Engineer: This site poses a mixed chemical problem: a largely nonpolar helix sits beside a loop crowded with positive charge, and one antibody has to suit both. The target is an RNA-binding S4 domain-containing protein from Thermodesulfobacteriota, and the binder is an Fv.

Target sequence: MTEQAVRSAVIHTPFIELDKLLKRENLAATGGEAGLLIAAGLVRVNGEIERRKRRKLYPGDRVATGEKRLEVVTVLQE

Starting heavy and light chains: VH: EVQLVESGGGLVQPGGSLRLSCAASGFTLSYANMHWVRQAPGKGLEWVASIVTFIGSTSYADSVKGRFTISADTSKNTAYLQMNSLRAEDTAVYYCARLGVDDDEDDDDYLIAKLYWGQGTLVTVSS VL: DIQMTQSPSSLSASVGDRVTITCRASQSDLHTLAWYQQKPGKAPKLLIYSGSNLESGVPSRFSGSRSGTDFTLTISSLQPEDFATYYCQQLYDPRLTFGQGTKVEIK

Modelled complex:
Amino acid sequence: MTEQAVRSAVIHTPFIELDKLLKRENLAATGGEAGLLIAAGLVRVNGEIERRKRRKLYPGDRVATGEKRLEVVTVLQE
Amino acid sequence: EVQLVESGGGLVQPGGSLRLSCAASGFTLSYANMHWVRQAPGKGLEWVASIVTFIGSTSYADSVKGRFTISADTSKNTAYLQMNSLRAEDTAVYYCARLGVDDDEDDDDYLIAKLYWGQGTLVTVSS
Amino acid sequence: DIQMTQSPSSLSASVGDRVTITCRASQSDLHTLAWYQQKPGKAPKLLIYSGSNLESGVPSRFSGSRSGTDFTLTISSLQPEDFATYYCQQLYDPRLTFGQGTKVEIK
Repeated sequence: MTEQAVRSAVIHTPFIELDKLLKRENLAATGGEAGLLIAAGLVRVNGEIERRKRRKLYPGDRVATGEKRLEVVTVLQE
Repeated sequence: EVQLVESGGGLVQPGGSLRLSCAASGFTLSYANMHWVRQAPGKGLEWVASIVTFIGSTSYADSVKGRFTISADTSKNTAYLQMNSLRAEDTAVYYCARLGVDDDEDDDDYLIAKLYWGQGTLVTVSS
Repeated sequence: DIQMTQSPSSLSASVGDRVTITCRASQSDLHTLAWYQQKPGKAPKLLIYSGSNLESGVPSRFSGSRSGTDFTLTISSLQPEDFATYYCQQLYDPRLTFGQGTKVEIK
């Protein structure tokens, strides 16, 4: 397996839902495309297939689809 | 209404090539997950290939990898299976199938995923 | 890899019998398990999706259940039109995986 560089997905909220992250990061153009990726088993969260479109993603969570790798990060002050 | 119509099947000699078509209506292939599934005479169902059109992702069963190519032409709303280096064991009815996805009205976190099938096209590989 | 072991491979039954077909998946709790009926010369017909949900238009004598990685299709009272081959199926990481099939024949 060829590893891809992990891209940071910056959030300004405590979490983001999986389908919204896919749309925001241009891995899907619409909610329907995001839903299709998730339902088809093409999206992994922390290494496991995620089938919940509303899966909450917190800073430190990693999302993979195809060759794309994202890590959710925050710029919020604690 | 989703409809899938396969065509292009026929008789071909071993080592030959054939291109199957799957004409789709009732949805756009621009945003689709399409599969080819085959069934040899008297045998079970065997997944062959899939494509996710909007990201260009393709996958193949080991039995066909390197010989078959799945593709889609979104302008014609048609998916294809190019079959090269055909063997007798490739003799089968070939179905195309679309993964349909909807919200689960009873469980907001999950999606409903169902396959919609065409009626199949027969490929016979024989001397 | 997802592997699916379907049993029995065939059975003979009479009209009115209760028929049970089992599919065992190699991984637990995959939400995509479906059951299909197939008659000769026809495409597979969806009966059950997501393990236990009855597809619209399918008679209520068909039911699906799940215990861990064991999935069961039950026909509560077999009818003449139910003599067919049945397949379980899962979707896992773009692949479709099918059970080997169960042929239900008239006794």

Analyst: Nothing here comes from an assay; the structures and all effects on binding are computed. Numbering runs sequentially along each chain. The target's helix spans roughly E33 to A40, and its basic loop carries R51, R52, K53 and R54. The starting design is our current lead, and each variant is built on, and compared with, the lead of the moment.

Engineer: What's the verdict on A to P at heavy position 32?

Analyst: Detrimental, by prediction. Heavy A32 in CDR-H1 only grazes target L36, yet the proline variant has no reliable bound pose. Proline restricts the backbone, so it may distort the loop.

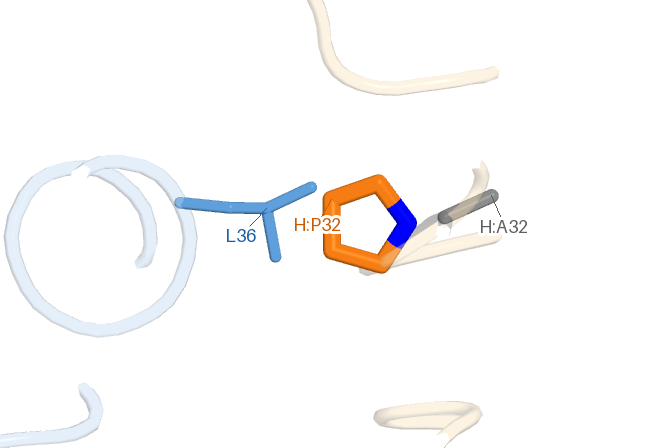
Heavy A to P at position 32 near target L36, with the variant overlaid on the earlier pose, the old side chain gray, the new one orange and target residues blue. These views use one predicted model apiece and draw its polar contacts as dashes; only those that persist from model to model count as bonds in the text.

Engineer: Does Y to R at heavy position 110 leave binding better or worse?

Analyst: Neither; predicted binding is about equal. Heavy Y110 in CDR-H3 rests against target R51 and R52, whereas arginine only brushes R52. Meanwhile heavy D109 gains packing and a backbone hydrogen bond at target R54, which may compensate. The lead keeps tyrosine.

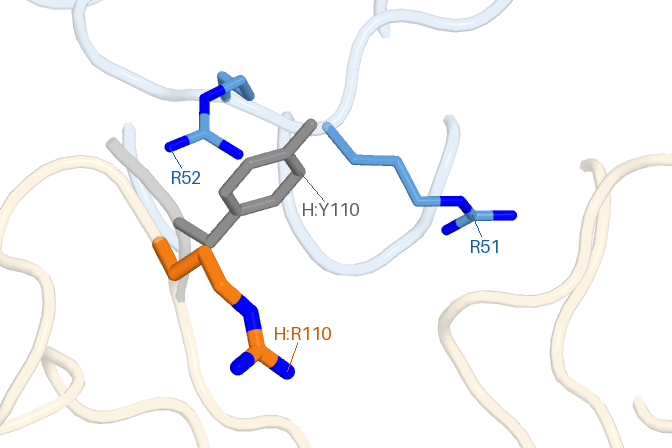
Heavy Y to R at position 110, with target R51 and R52.

Engineer: Would L to V at heavy position 99 improve the binder?

Analyst: Probably not; it is predicted to be far worse. Heavy L99 in CDR-H3 sits against target A40, and with valine the complex cannot be placed confidently. Valine is nonpolar too, but shorter and branched nearer the backbone, so reach or shape probably matters.

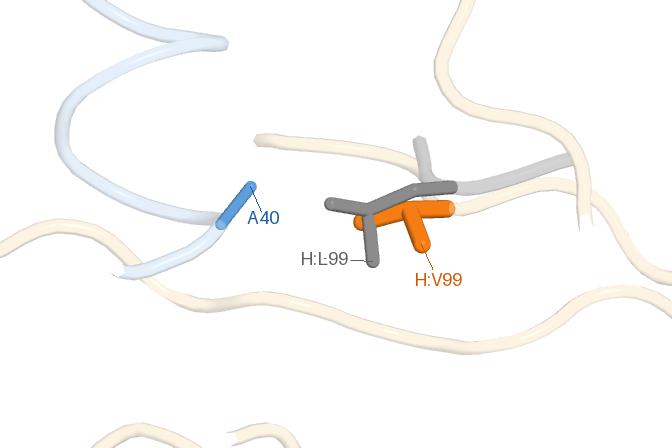
Heavy L to V at position 99, with target A40.

Engineer: Consider L to D at heavy position 99. Does it raise, lower or preserve binding?

Analyst: It lowers predicted binding sharply, again leaving no dependable pose. Aspartate is also shorter than leucine, and would put a charge against the methyl group of target A40. Leucine stays.

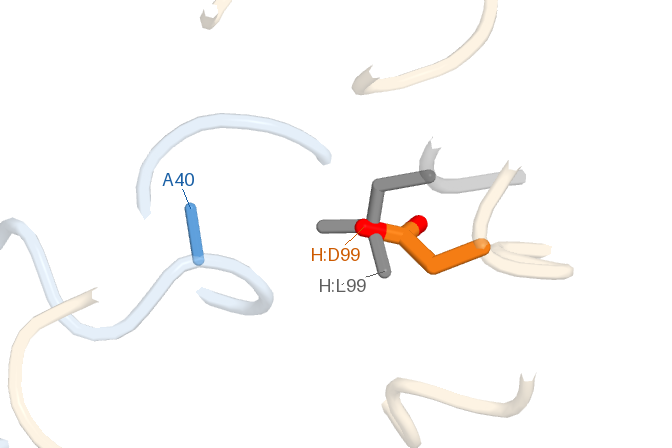
Heavy L to D at position 99, with target A40.

Engineer: If we make D to Q at heavy position 109 and Y to A at heavy 110, do we lose affinity?

Analyst: Yes, predicted affinity falls a long way. In the lead, heavy D109 lies against target R52 and forms a main-chain hydrogen bond with K53, while heavy Y110 covers R51 and R52. The variant has no trustworthy pose. Losing the ring could contribute, but the two mutations can't be separated.

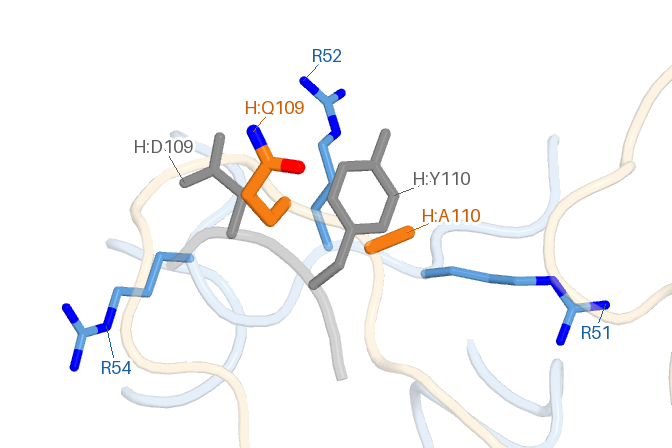
Heavy D to Q at position 109 and Y to A at 110, with target R51, R52 and R54.

Engineer: Would I to L at heavy position 55 be a step backward?

Analyst: No, the prediction is more like standing still. Either side chain at this CDR-H2 position only skims target L37, so exchanging the isomers probably alters little. The lead is unchanged.

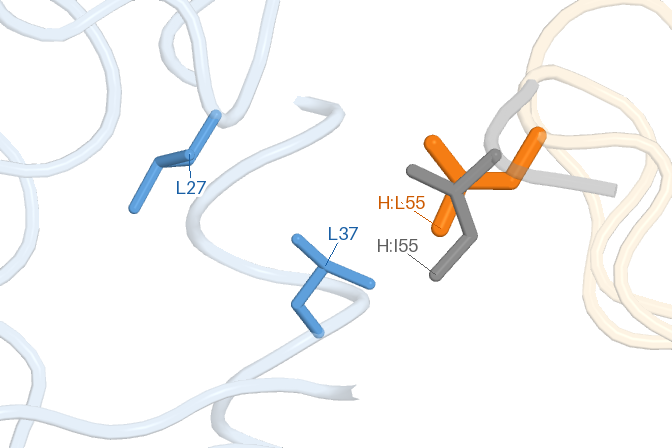
Heavy I to L at position 55, with target L27 and L37.

Engineer: And the verdict on I to V at heavy position 55 with P to A at light position 94?

Analyst: Beneficial, as modelled, and this becomes the current lead. Heavy V55 gives up the faint contact with target L37. Light A94 in CDR-L3 nestles against target L42 as proline did, and adds a backbone-to-backbone hydrogen bond with A40. Alanine has the amide hydrogen that proline lacks, which offers a plausible explanation, though neither mutation is tested alone.

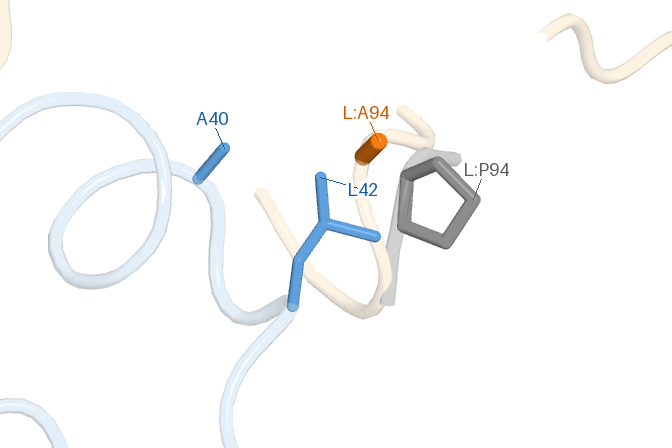
Light P to A at position 94, with target A40 and L42.

Engineer: Is binding better or worse with Y to F at heavy position 110 and L to K at heavy 111?

Analyst: Much worse, in the prediction, with no credible pose. The lead's heavy Y110 contacts target R51 and R52, and heavy L111 fits among target G35, I38, A39 and K53. Phenylalanine removes just a hydroxyl, while lysine brings positive charge to a largely nonpolar patch beside another lysine. I suspect the lysine, but the pair doesn't prove it.

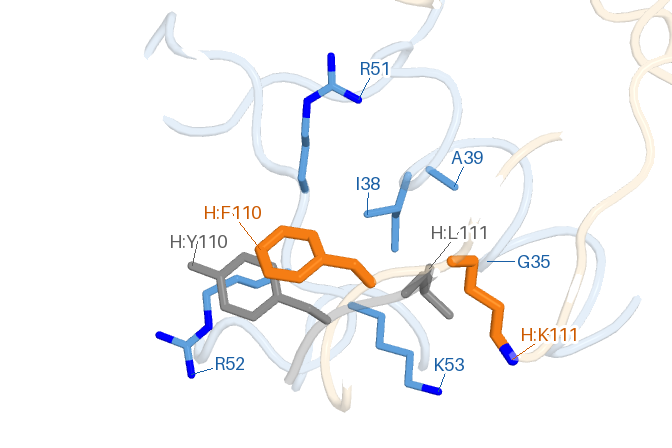
Heavy Y to F at position 110 and L to K at 111, with target G35, I38, A39, R51, R52 and K53.

Engineer: Would Y to R at heavy position 31 make a better binder?

Analyst: Probably, yes; predicted binding improves, and the lead takes the arginine. Both side chains lie against target E33, but arginine also offers the opposite charge. Later models of the lead show a salt bridge there, so charge pairing is a reasonable inference.

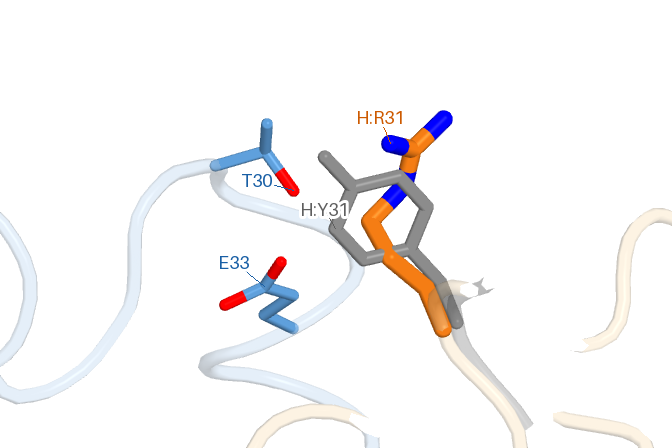
Heavy Y to R at position 31, with target T30 and E33.

Engineer: Consider Y to R at light position 92. What happens to binding?

Analyst: Predicted binding rises, so this is carried forward too. Light R92 in CDR-L3 keeps the tyrosine's packing against target I49, but puts a positive charge near target R44 and R51. That would ordinarily be unfavorable, and the contacts don't explain the gain.

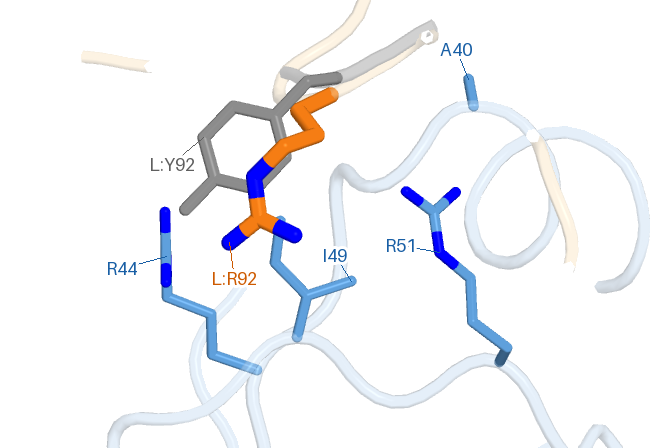
Light Y to R at position 92, with target A40, R44, I49 and R51.

Engineer: With D to A at heavy position 108 and Y to E at heavy 110, do we lose affinity?

Analyst: Yes, computed affinity drops. Heavy D108, salt-bridged to target R54 at the start, by now only grazes K53 and R54, and alanine makes no lasting contact. Glutamate scarcely reaches target R51 and R52, where tyrosine packed. Heavy D109 also loses its backbone bond to target K53. Heavy L99 gains contact with target A39, and heavy L111 a backbone bond with target R51, but apparently these don't compensate. We keep the lead.

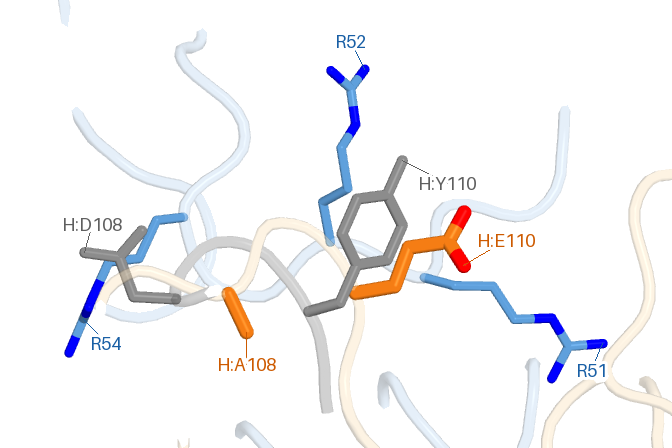
Heavy D to A at position 108 and Y to E at 110, with target R51, R52 and R54.

Engineer: Would N to L at heavy position 33 set us back?

Analyst: No, predicted binding holds level. Both residues lean on target L36, and a more hydrophobic partner brings no evident benefit. Light R92 is no longer close to target R51, also without evident gain. Asparagine stays.

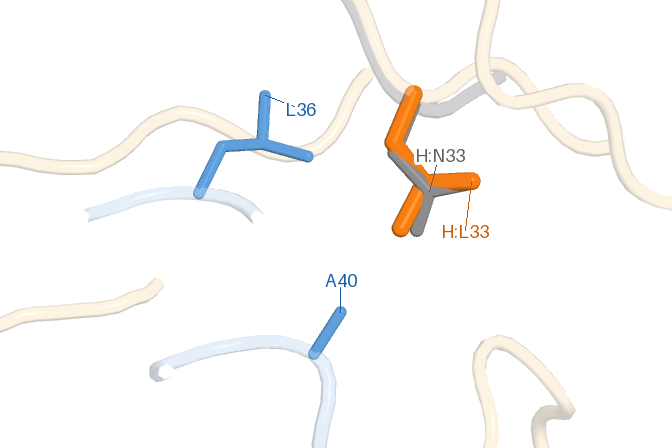
Heavy N to L at position 33, with target L36 and A40.

Engineer: Your verdict on A to S at light position 94?

Analyst: Neutral, by prediction. Serine retains both the backbone bond to target A40 and the contact with L42. That fits the idea that a small residue with a free amide is enough here. The lead keeps alanine.

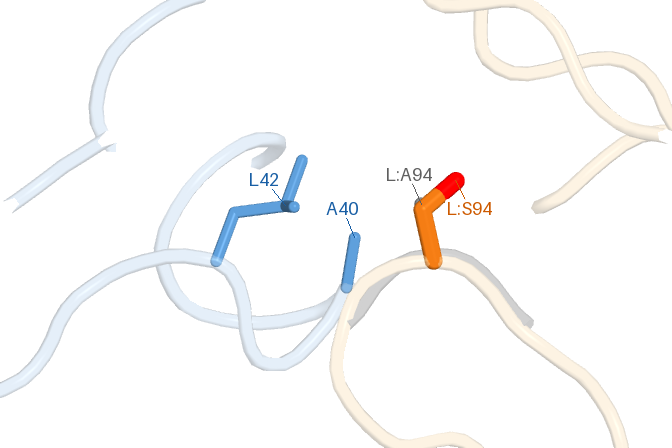
Light A to S at position 94, with target A40 and L42.

Engineer: Tell me how L to H at heavy position 111 with D to P at light position 29 compares with the lead.

Analyst: It is predicted to bind far worse. Histidine still meets target G35 and K53 but loses leucine's contacts with I38 and A39. Light D29 in CDR-L1 forms a salt bridge with target R51 in the lead, while proline hardly touches it. The bridge from heavy D103 to target K53 goes too, and light R92 is no longer near target R51. Packing and charge pairing both suffer, so I can't apportion the blame.

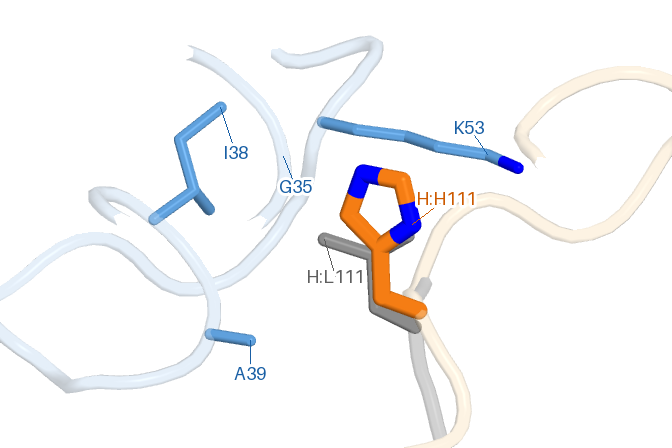
Heavy L to H at position 111, with target G35, I38, A39 and K53.

Engineer: Would D to N at light position 29 improve things?

Analyst: Probably not; modelled binding is worse. Asparagine is similar in size but uncharged, and it trades the salt bridge with target R51 for a glancing contact with E48. Heavy R31 also loses its bridge to target E33, and light R92 its proximity to target R51. The negative charge seems to help hold the wider arrangement, so aspartate stays.

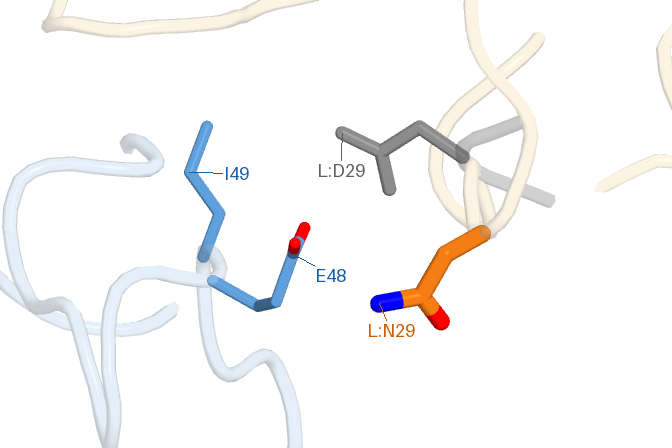
Light D to N at position 29 near target E48 and I49, with the old binder overlaid on the new pose.

Engineer: Consider D to S at heavy position 109 with Y to S at heavy 110. Is binding raised, lowered or preserved?

Analyst: Lowered, in the model. Heavy S109 only brushes target R52 and lacks aspartate's backbone bond to K53, while heavy S110 contacts R51 but not R52. Heavy L111 gains a backbone bond with target R51, yet two small side chains probably cover the loop too sparsely.

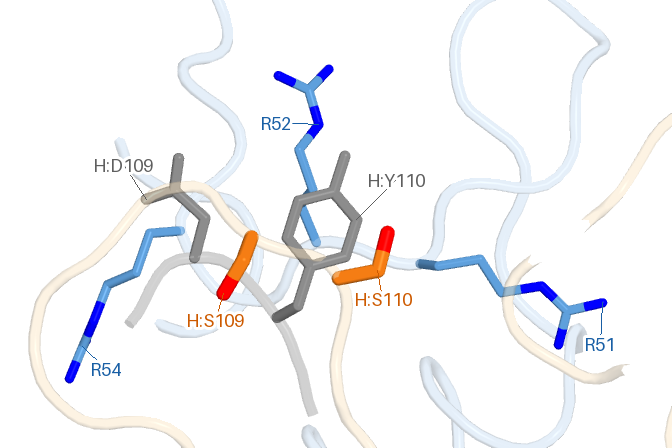
Heavy D to S at position 109 and Y to S at 110, with target R51, R52 and R54.

Engineer: If we make R to Y at heavy position 31 and D to I at light position 29, does affinity suffer?

Analyst: Yes, predicted affinity falls steeply, and no convincing pose remains. The mutations remove the charges that pair with target E33 and R51, respectively. This agrees with the earlier single mutations at both positions, without showing which loss matters more.

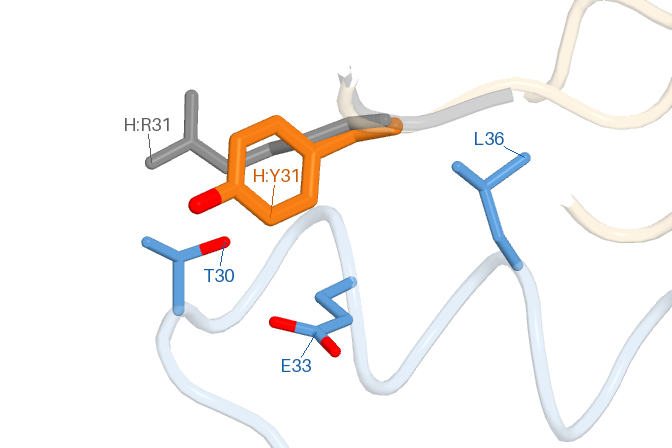
Heavy R to Y at position 31, with target T30, E33 and L36.

Engineer: Would D to N at heavy position 109 be a step backward?

Analyst: No, predicted binding stays about the same. Asparagine preserves the packing against target R52 and the backbone bond with K53, so this position seems to depend more on shape than charge. The lead keeps aspartate.

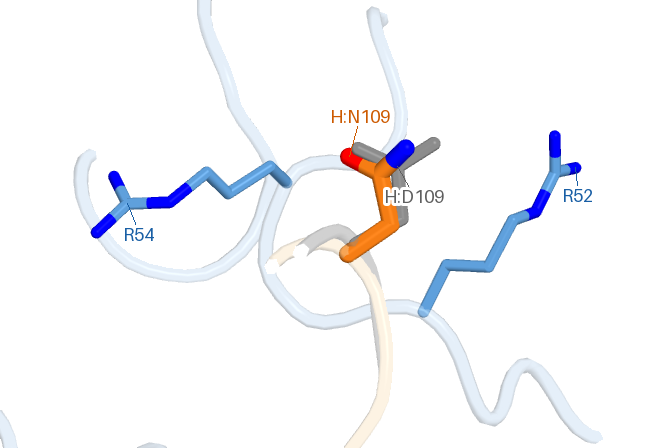
Heavy D to N at position 109, with target R52 and R54.

Engineer: Which design is best overall?

Analyst: The current lead, with Y to R at heavy position 31, I to V at heavy 55, Y to R at light 92 and P to A at light 94. It is predicted to bind far better than the start, with a confidently modelled interface.

Final heavy and light chains: VH: EVQLVESGGGLVQPGGSLRLSCAASGFTLSRANMHWVRQAPGKGLEWVASIVTFVGSTSYADSVKGRFTISADTSKNTAYLQMNSLRAEDTAVYYCARLGVDDDEDDDDYLIAKLYWGQGTLVTVSS VL: DIQMTQSPSSLSASVGDRVTITCRASQSDLHTLAWYQQKPGKAPKLLIYSGSNLESGVPSRFSGSRSGTDFTLTISSLQPEDFATYYCQQLRDARLTFGQGTKVEIK

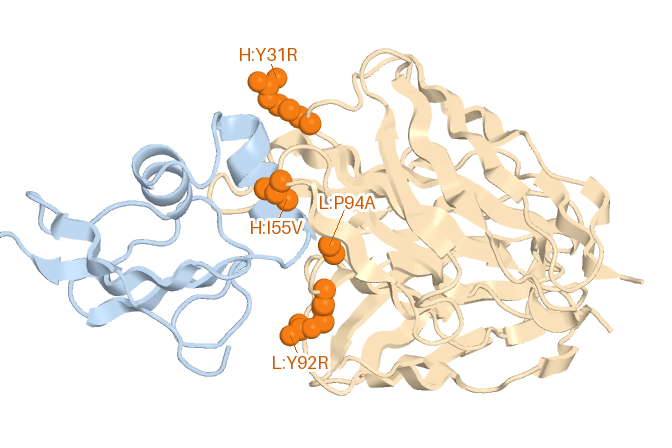
The final complex, with the target pale blue, the binder pale orange and side chains that differ from the start as orange spheres.

Engineer: So what does this target want from a binder?

Analyst: Along the target's helix, the predictions favor well-fitted nonpolar side chains: leucine at heavy 99 against A40, and at heavy 111 against I38 and A39, though the latter is only changed in pairs. Heavy F54 and V101 also cover the helix, but are never varied.

They favor specific charge pairs: heavy R31 with target E33, and light D29 with target R51. Heavy D103 and light D93 add untested bridges to target K53 and R44. Light 94 suits a small residue able to bond through its backbone to target A40, and heavy 109 accepts aspartate or asparagine. Arginine is preferred to tyrosine at light 92, for unclear reasons.

They argue against proline at heavy 32, shorter side chains at heavy 99, removing the charge at light 29 and, less certainly, polar residues at heavy 111. Heavy 110 tolerates arginine alone, but every paired change involving it fares worse, including the one that adds a glutamate. A basic surface does not seem to reward negative charge everywhere; the charge has to reach a partner.